# Substitutions in a minibinder against major sperm protein

Target, major sperm protein from Spirurina: MVLKRLGKITEERYDLKLEPVELRWSTNGGLQKVFLSNPTNVRRAIKVKCSDNHLYRVNPVYSFIEPGQVLSVDVARQNGGAKVDKMIFVTAKANKGDQNPRTLFTEGASKPMMVLPLIAT

Starting binder, 67 residues: QEPYTEEEIAEAVRILARLYEQQGPGSPNYVENINDDSSRPRRLTREELLALLEAFIESLRARRAAQ

The site combined the target's K47 to C50 strand, the S51 to H54 loop, the R57 to N59 stretch and a patch around L31. The binder met it with two helices and the long loop between them. All structures and binding outcomes described here were computed, not measured.

## 1. Positions 18, 34 and 42

The first variant changed R to L at position 18, I to S at 34 and R to Q at 42. The old residues had, respectively, paired with target D74, nestled against target K49 to S51, K86 and I88, and hydrogen-bonded to target H54. Given these substitutions, the binder was predicted to bind far worse. No reliable complex emerged, perhaps partly because serine could not replace isoleucine's nonpolar bulk. The starting design was retained.

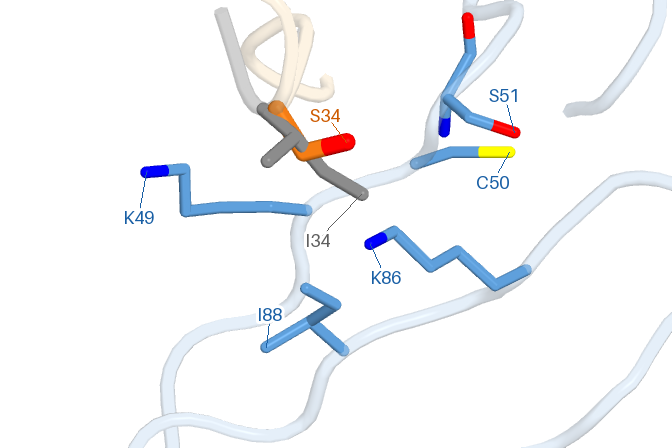
I to S at position 34 near target K49 to S51, K86 and I88, with the old side chain gray, the new one orange and the target blue. In every panel, a dashed line is a polar contact in that particular model; the discussion ignores those that don't recur across predictions.

## 2. Positions 19 and 48

Next came L to F at position 19 and E to Q at 48. Binder L19 had rested on target R57 to N59, while E48 grazed target Q78. Predicted binding was weaker than for the starting design, which was kept. The phenylalanine also reached target L31 and D74 to A76, so broader contact did not necessarily mean a better fit.

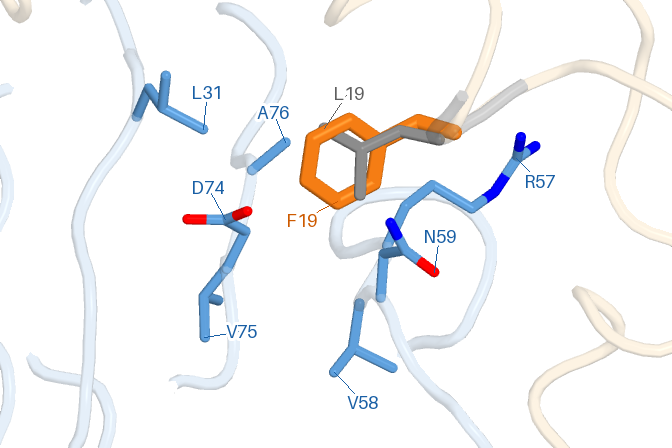
L to F at position 19 near target L31, R57 to N59 and D74 to A76.

## 3. Positions 19, 34 and 44

This variant combined L to M at position 19, I to V at 34 and L to K at 44. The first two held the nonpolar contacts described above, and binder L44 lay against target Q78. The substitutions were predicted to make a far looser binder and were dropped. The complex could not be modelled confidently, possibly because several hydrophobic contacts were disturbed at once.

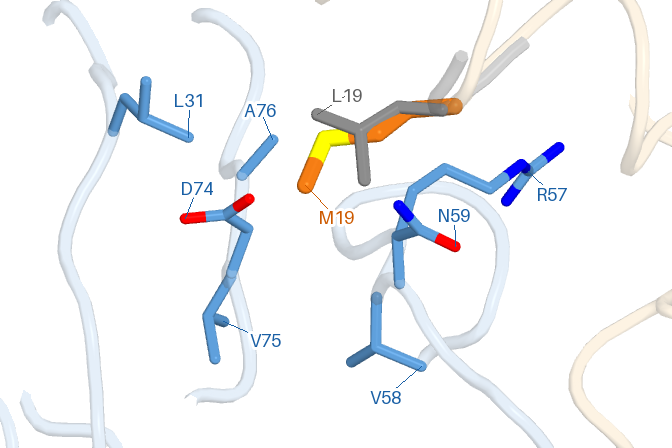
L to M at position 19 near target L31, R57 to N59 and D74 to A76.

## 4. Positions 44 and 60

L to M at position 44 accompanied L to I at 60, where the leucines had touched target Q78 and L31, respectively. With this pair, the binder was expected to bind worse, and neither was kept. Methionine maintained its contact, but isoleucine only brushed target L31, perhaps because it branches closer to the backbone.

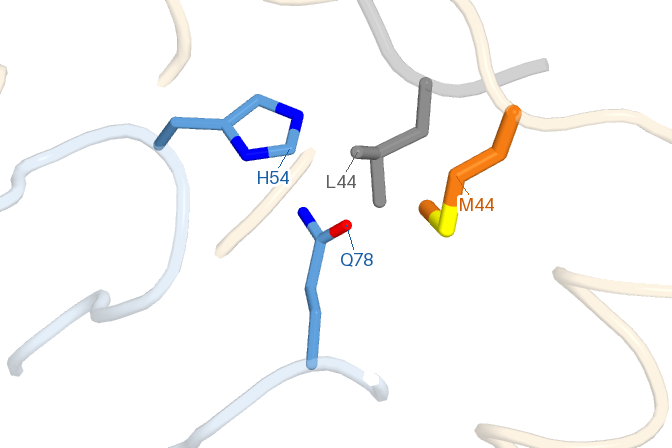
L to M at position 44 near target H54 and Q78.

## 5. Positions 32 and 33

The substitutions were E to A at position 32 and N to D at 33. Binder E32 had formed a salt bridge with target K47 and a backbone hydrogen bond with C50, while binder N33 bonded to the target's S51 backbone. Predicted binding fell far below the starting design's, and the variant was discarded. Its placement was uncertain, plausibly reflecting the loss of the acid that paired with K47.

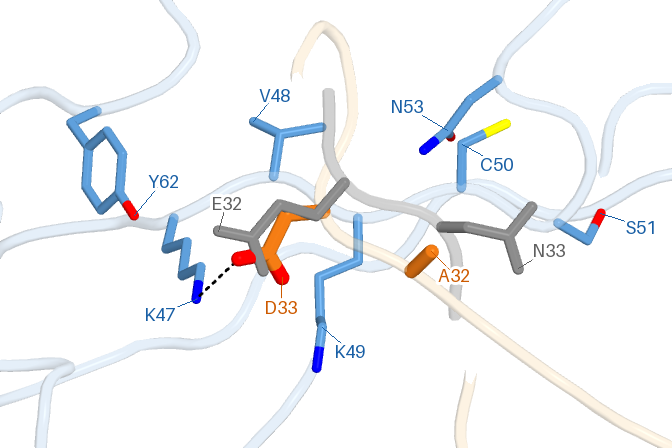
E to A at position 32 and N to D at 33 near target K47 to S51, N53 and Y62.

## 6. Positions 33 and 63

N to L at position 33 came with R to Q at 63. The asparagine had bonded to target S51, and the arginine sat near the like charge of target K33. The pair greatly loosened modelled binding and was rejected. No dependable binding geometry was found. Leucine's inability to form side-chain hydrogen bonds may have outweighed any relief from repulsion.

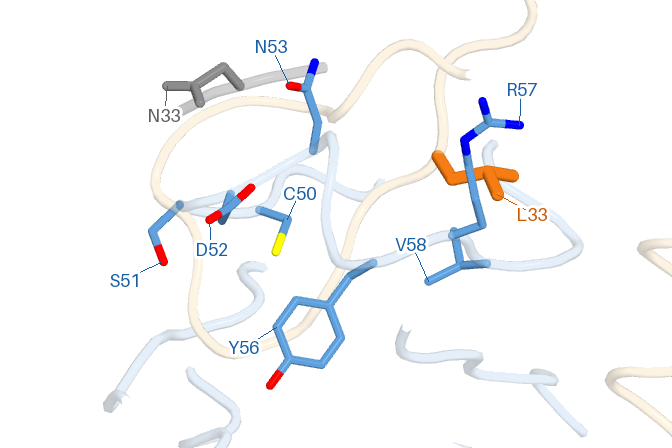
N to L at position 33, overlaid on the earlier design's pose near target C50 to N53 and Y56 to V58.

## 7. Positions 40 and 42

This variant changed R to Y at position 40, which had no steady target contact, and R to K at 42, which bonded to target H54. So altered, the binder was expected to bind about as before, and the starting design stayed. Binder K42 still met H54 through a backbone hydrogen bond, suggesting that arginine was not essential there.

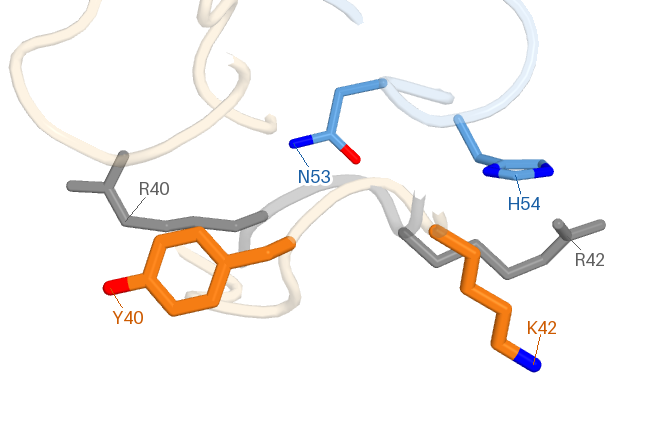
R to Y at position 40 and R to K at 42 near target N53 and H54.

## 8. Positions 20 and 28

Y to D at position 20 was paired with P to V at 28. The tyrosine had leaned on target R57, and the proline skimmed target V61 and R102. Computed binding was far weaker than for the starting design, so both were dropped. The variant had no well-defined position on the target. Losing an aromatic surface or proline's restraint on the loop could have been responsible.

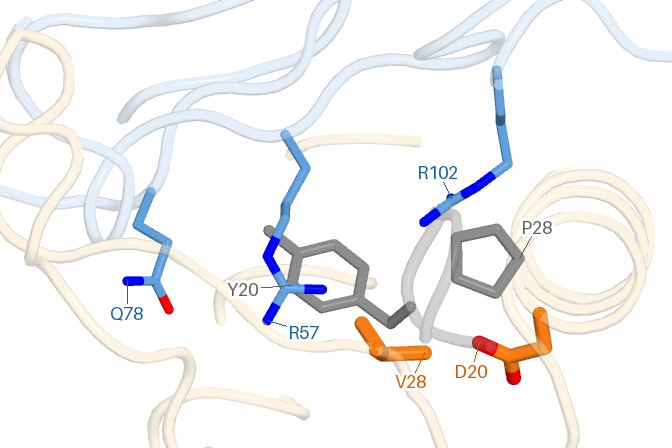
Y to D at position 20 and P to V at 28, overlaid on the earlier design's pose near target R57, Q78 and R102.

## 9. Positions 29 and 56

The substitutions were N to D at position 29 and F to V at 56. The asparagine had lightly touched target R57 to N59 and V61, while the phenylalanine covered target G30, L31 and A76. Together they were predicted to make a tighter binder, which became the best design so far. Binder D29 contacted target Y62 and formed a salt bridge with R102, and the valine still touched target L31. The new charge pair was a plausible cause, although neither substitution was tested alone.

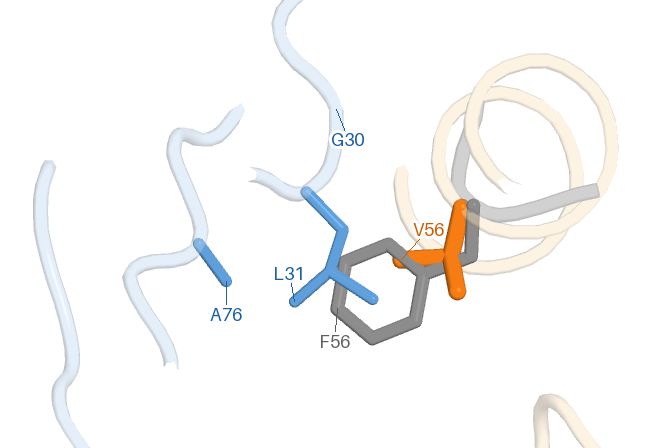
F to V at position 56 near target G30, L31 and A76.

## 10. Positions 48 and 60

E to D at position 48 accompanied L to R at 60. In the best design so far, the glutamate grazed target H54 and Q78, and the leucine grazed target L31. With these changes, the binder was predicted to bind far worse, and they were discarded. Both new residues remained marginal, and binder R63 lost contact with target K33. Arginine may have suited the nonpolar patch poorly, but the contacts did not explain so large a drop.

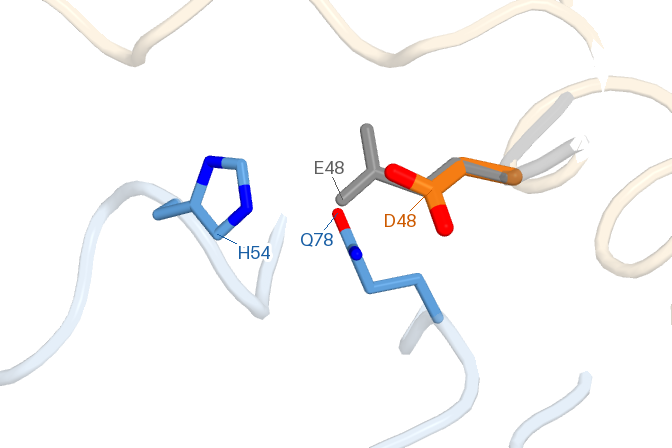
E to D at position 48 near target H54 and Q78.

## 11. Positions 32 and 33

This variant carried E to W at position 32 and N to L at 33. The glutamate had paired with target K47, and the asparagine bonded to target S51 and N53. Predicted binding was far below that of the best design so far, which was retained. No convincing complex formed in the model, consistent with this stretch needing polar side chains.

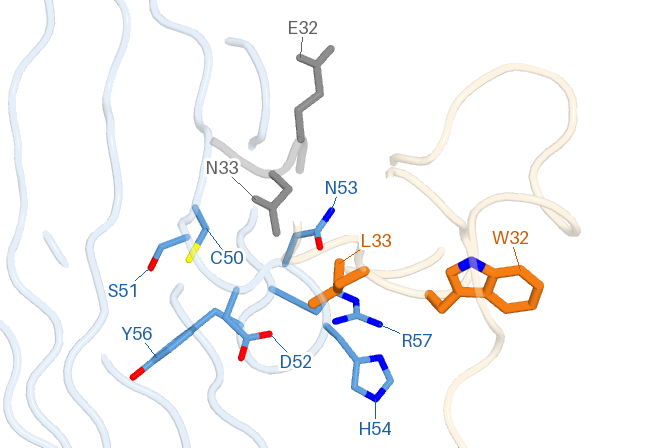
E to W at position 32 and N to L at 33, overlaid on the earlier design's pose near target C50 to H54, Y56 and R57.

## 12. Positions 37 and 39

D to P at position 37 came with S to R at 39. The aspartate had no steady target contact, and the serine shared a backbone hydrogen bond with target N53. The pair tightened computed binding and was carried forward. The arginine preserved that bond, while binder E32 gained a salt bridge with target K49 and binder N33 lost its bond to target S51. Proline made no steady contact but may have helped shape the loop.

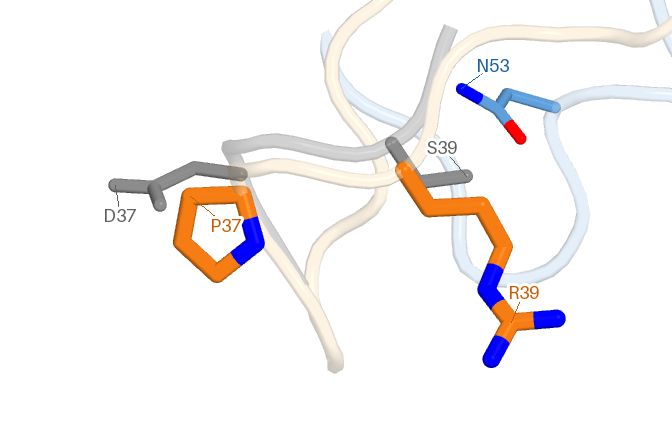
D to P at position 37 and S to R at 39 near target N53.

## 13. Positions 33 and 48

N to D at position 33 was combined with E to L at 48. The asparagine had bonded to target N53, and the glutamate brushed target H54 and Q78. Given both, the binder was predicted to bind worse, so neither was adopted. The aspartate bonded to the N53 backbone but lay near target D52, and repulsion between the acids may have outweighed a new salt bridge from binder R39 to D52.

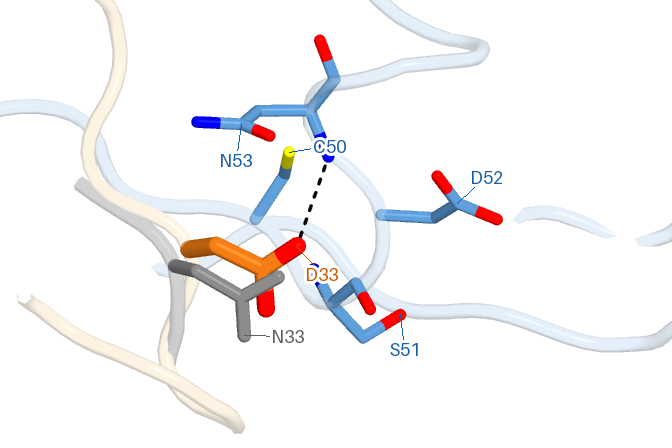
N to D at position 33 near target C50 to N53.

## 14. Positions 19 and 59

The substitutions were L to Y at position 19, which rested on target R57 to N59, and S to I at 59, which bonded to the target's L31 backbone. Modelled binding was far weaker than for the best design so far, and both were rejected. Tyrosine spread to target L31, D74 and A76, while isoleucine touched target G30 and L31 without the hydrogen bond. Crowding, the lost bond or both could have contributed.

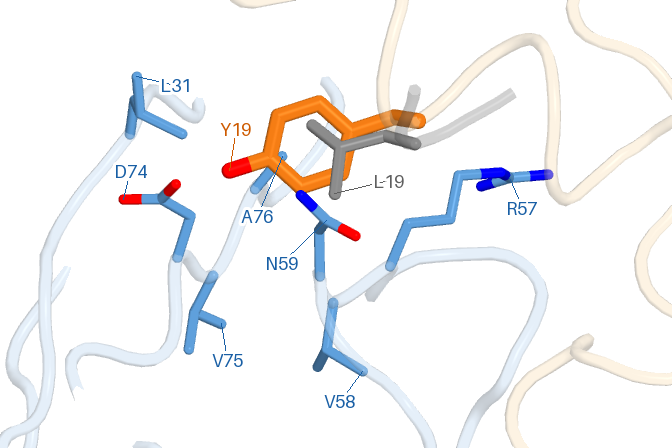
L to Y at position 19 near target L31, R57 to N59 and D74 to A76.

## 15. Positions 33, 52 and 56

This variant changed N to D at position 33, L to E at 52 and V to D at 56. The old residues had contacted target N53, Q78 and L31, respectively. The combination was expected to make a far looser binder and was dropped. Binder E52 bonded to the target's N79 backbone, but binder D33 again approached target D52, and binder D56 and S59 both lost target L31. Charge probably disrupted that nonpolar patch.

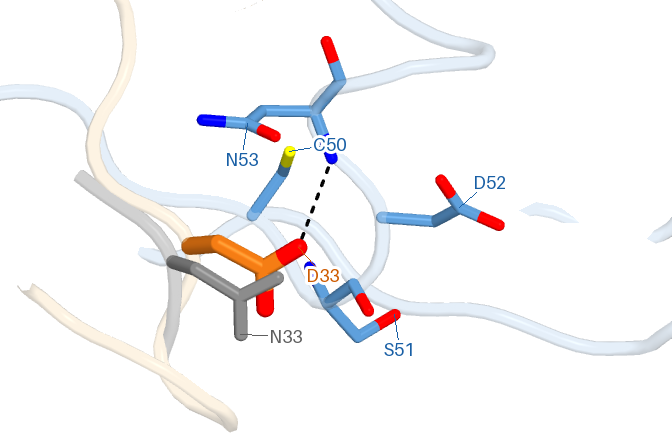
N to D at position 33 near target C50 to N53.

## 16. Positions 13 and 54

V to A at position 13 accompanied E to R at 54, both helical sites without steady target contact. With these substitutions, the binder was expected to bind about the same, and they were not kept. Neither new residue engaged the target, which probably explained the tolerance.

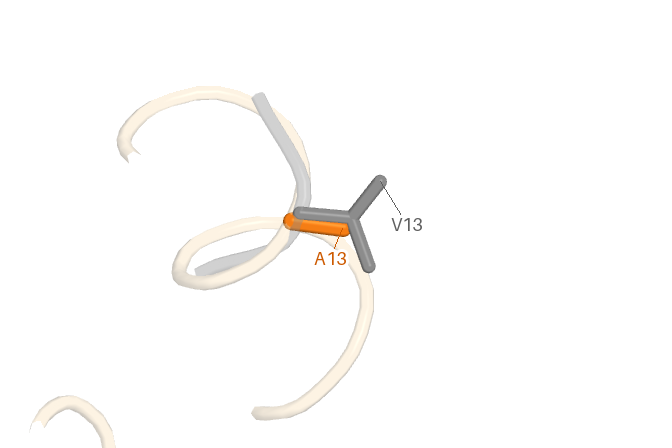
V to A at position 13, with no target residue close enough to be drawn.

## 17. Positions 18 and 35

R to E at position 18 came with N to Q at 35. By then, the arginine only grazed target N59, and the asparagine grazed target S51. Predicted binding was level with the best design so far, which remained unchanged. The glutamate hydrogen-bonded to N59 and the glutamine made no steady contact. The tolerated charge reversal suggested that binder R18 mattered little in this design.

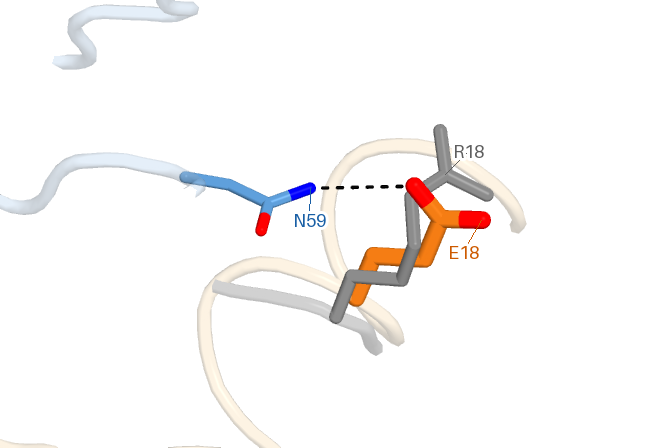
R to E at position 18 near target N59.

## 18. Positions 21, 31 and 54

The substitutions were E to G at position 21, V to L at 31 and E to R at 54. Only the valine had steady contacts, with target V48 to C50, N53, V58 and V61. The set was predicted to make a tighter binder and became the best design so far. The leucine exchanged V58 and V61 for target R57, while binder L19, Q23 and N33 gained hydrogen bonds to target R57, N59 and S51, respectively. Leucine may have filled the site better, though glycine could also have let the chain adjust.

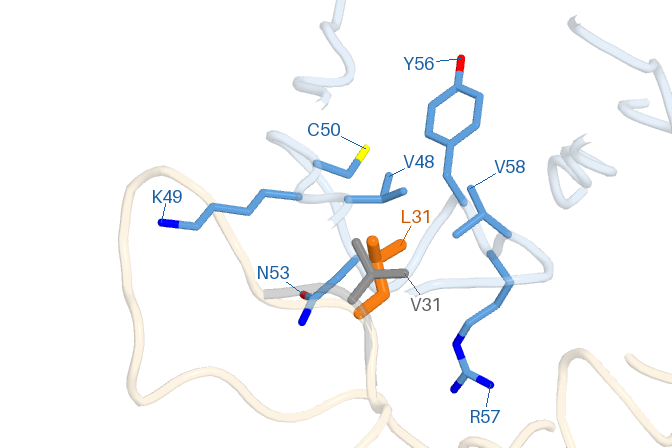
V to L at position 31 near target V48 to C50, N53 and Y56 to V58.

## 19. Positions 34 and 44

I to V at position 34 was paired with L to F at 44. The isoleucine had contacted target K49 to S51, K86 and I88, and the leucine touched target Q78. Given this pair, the binder was predicted to bind worse, and the variant was rejected. The shorter valine no longer reached K86. Phenylalanine extended to target R57, possibly displacing binder Y20, which lost its contact there.

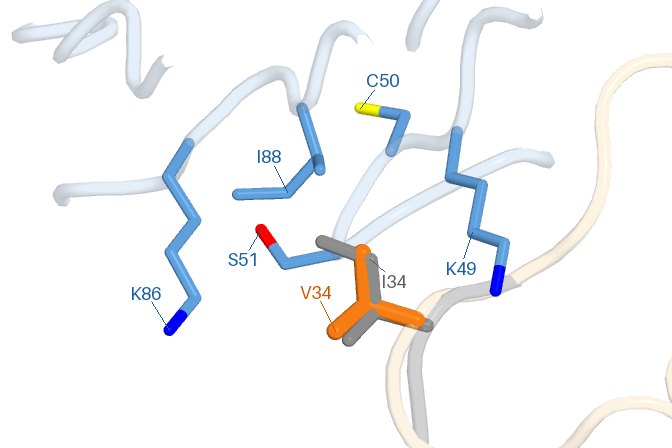
I to V at position 34 near target K49 to S51, K86 and I88.

## Final design

Variant 18, which also carried the substitutions of variants 9 and 12, was the best overall. It had a confidently modelled interface and was predicted to bind far better than the starting design.

Final binder: QEPYTEEEIAEAVRILARLYGQQGPGSPDYLENINDPSRRPRRLTREELLALLRAVIESLRARRAAQ

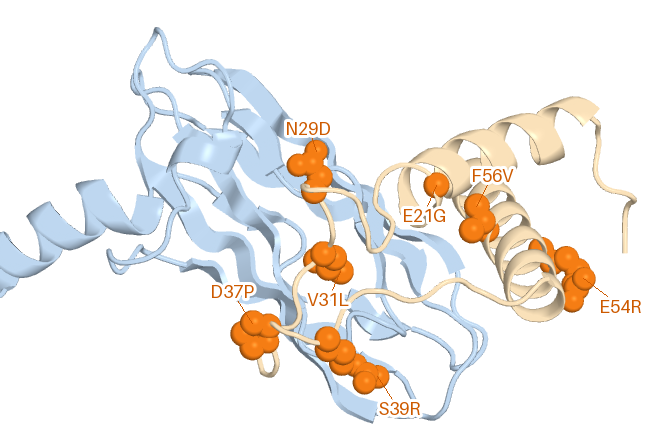
The final complex, with the target pale blue, the binder pale orange and side chains that differ from the start as orange spheres.

## What the predictions favored

Because substitutions came in groups, preferences at single positions remained inferences. The predictions favored a binder loop running along the target's K47 to S51 stretch, with leucine at 31 and isoleucine at 34 providing nonpolar contact and the backbone at 32 and 34 bonding to target C50. They also favored acids at 29 and 32, facing target R102 and K47, and a neutral hydrogen-bonding asparagine at 33. Proline at 37 with arginine at 39 suited the loop beside target N53 and H54.

Elsewhere, the preferred binder kept L19, Y20 and Q23 along target R57 to N59 and L44 against target Q78. Its I15, V56, S59 and L60 surrounded target L31, with the serine bonding to the backbone.

The predictions argued against aromatic rings at binder position 19, smaller residues at 34, losing the acid at 32, aspartate or leucine at 33, and charges at 56 or 60 beside target L31.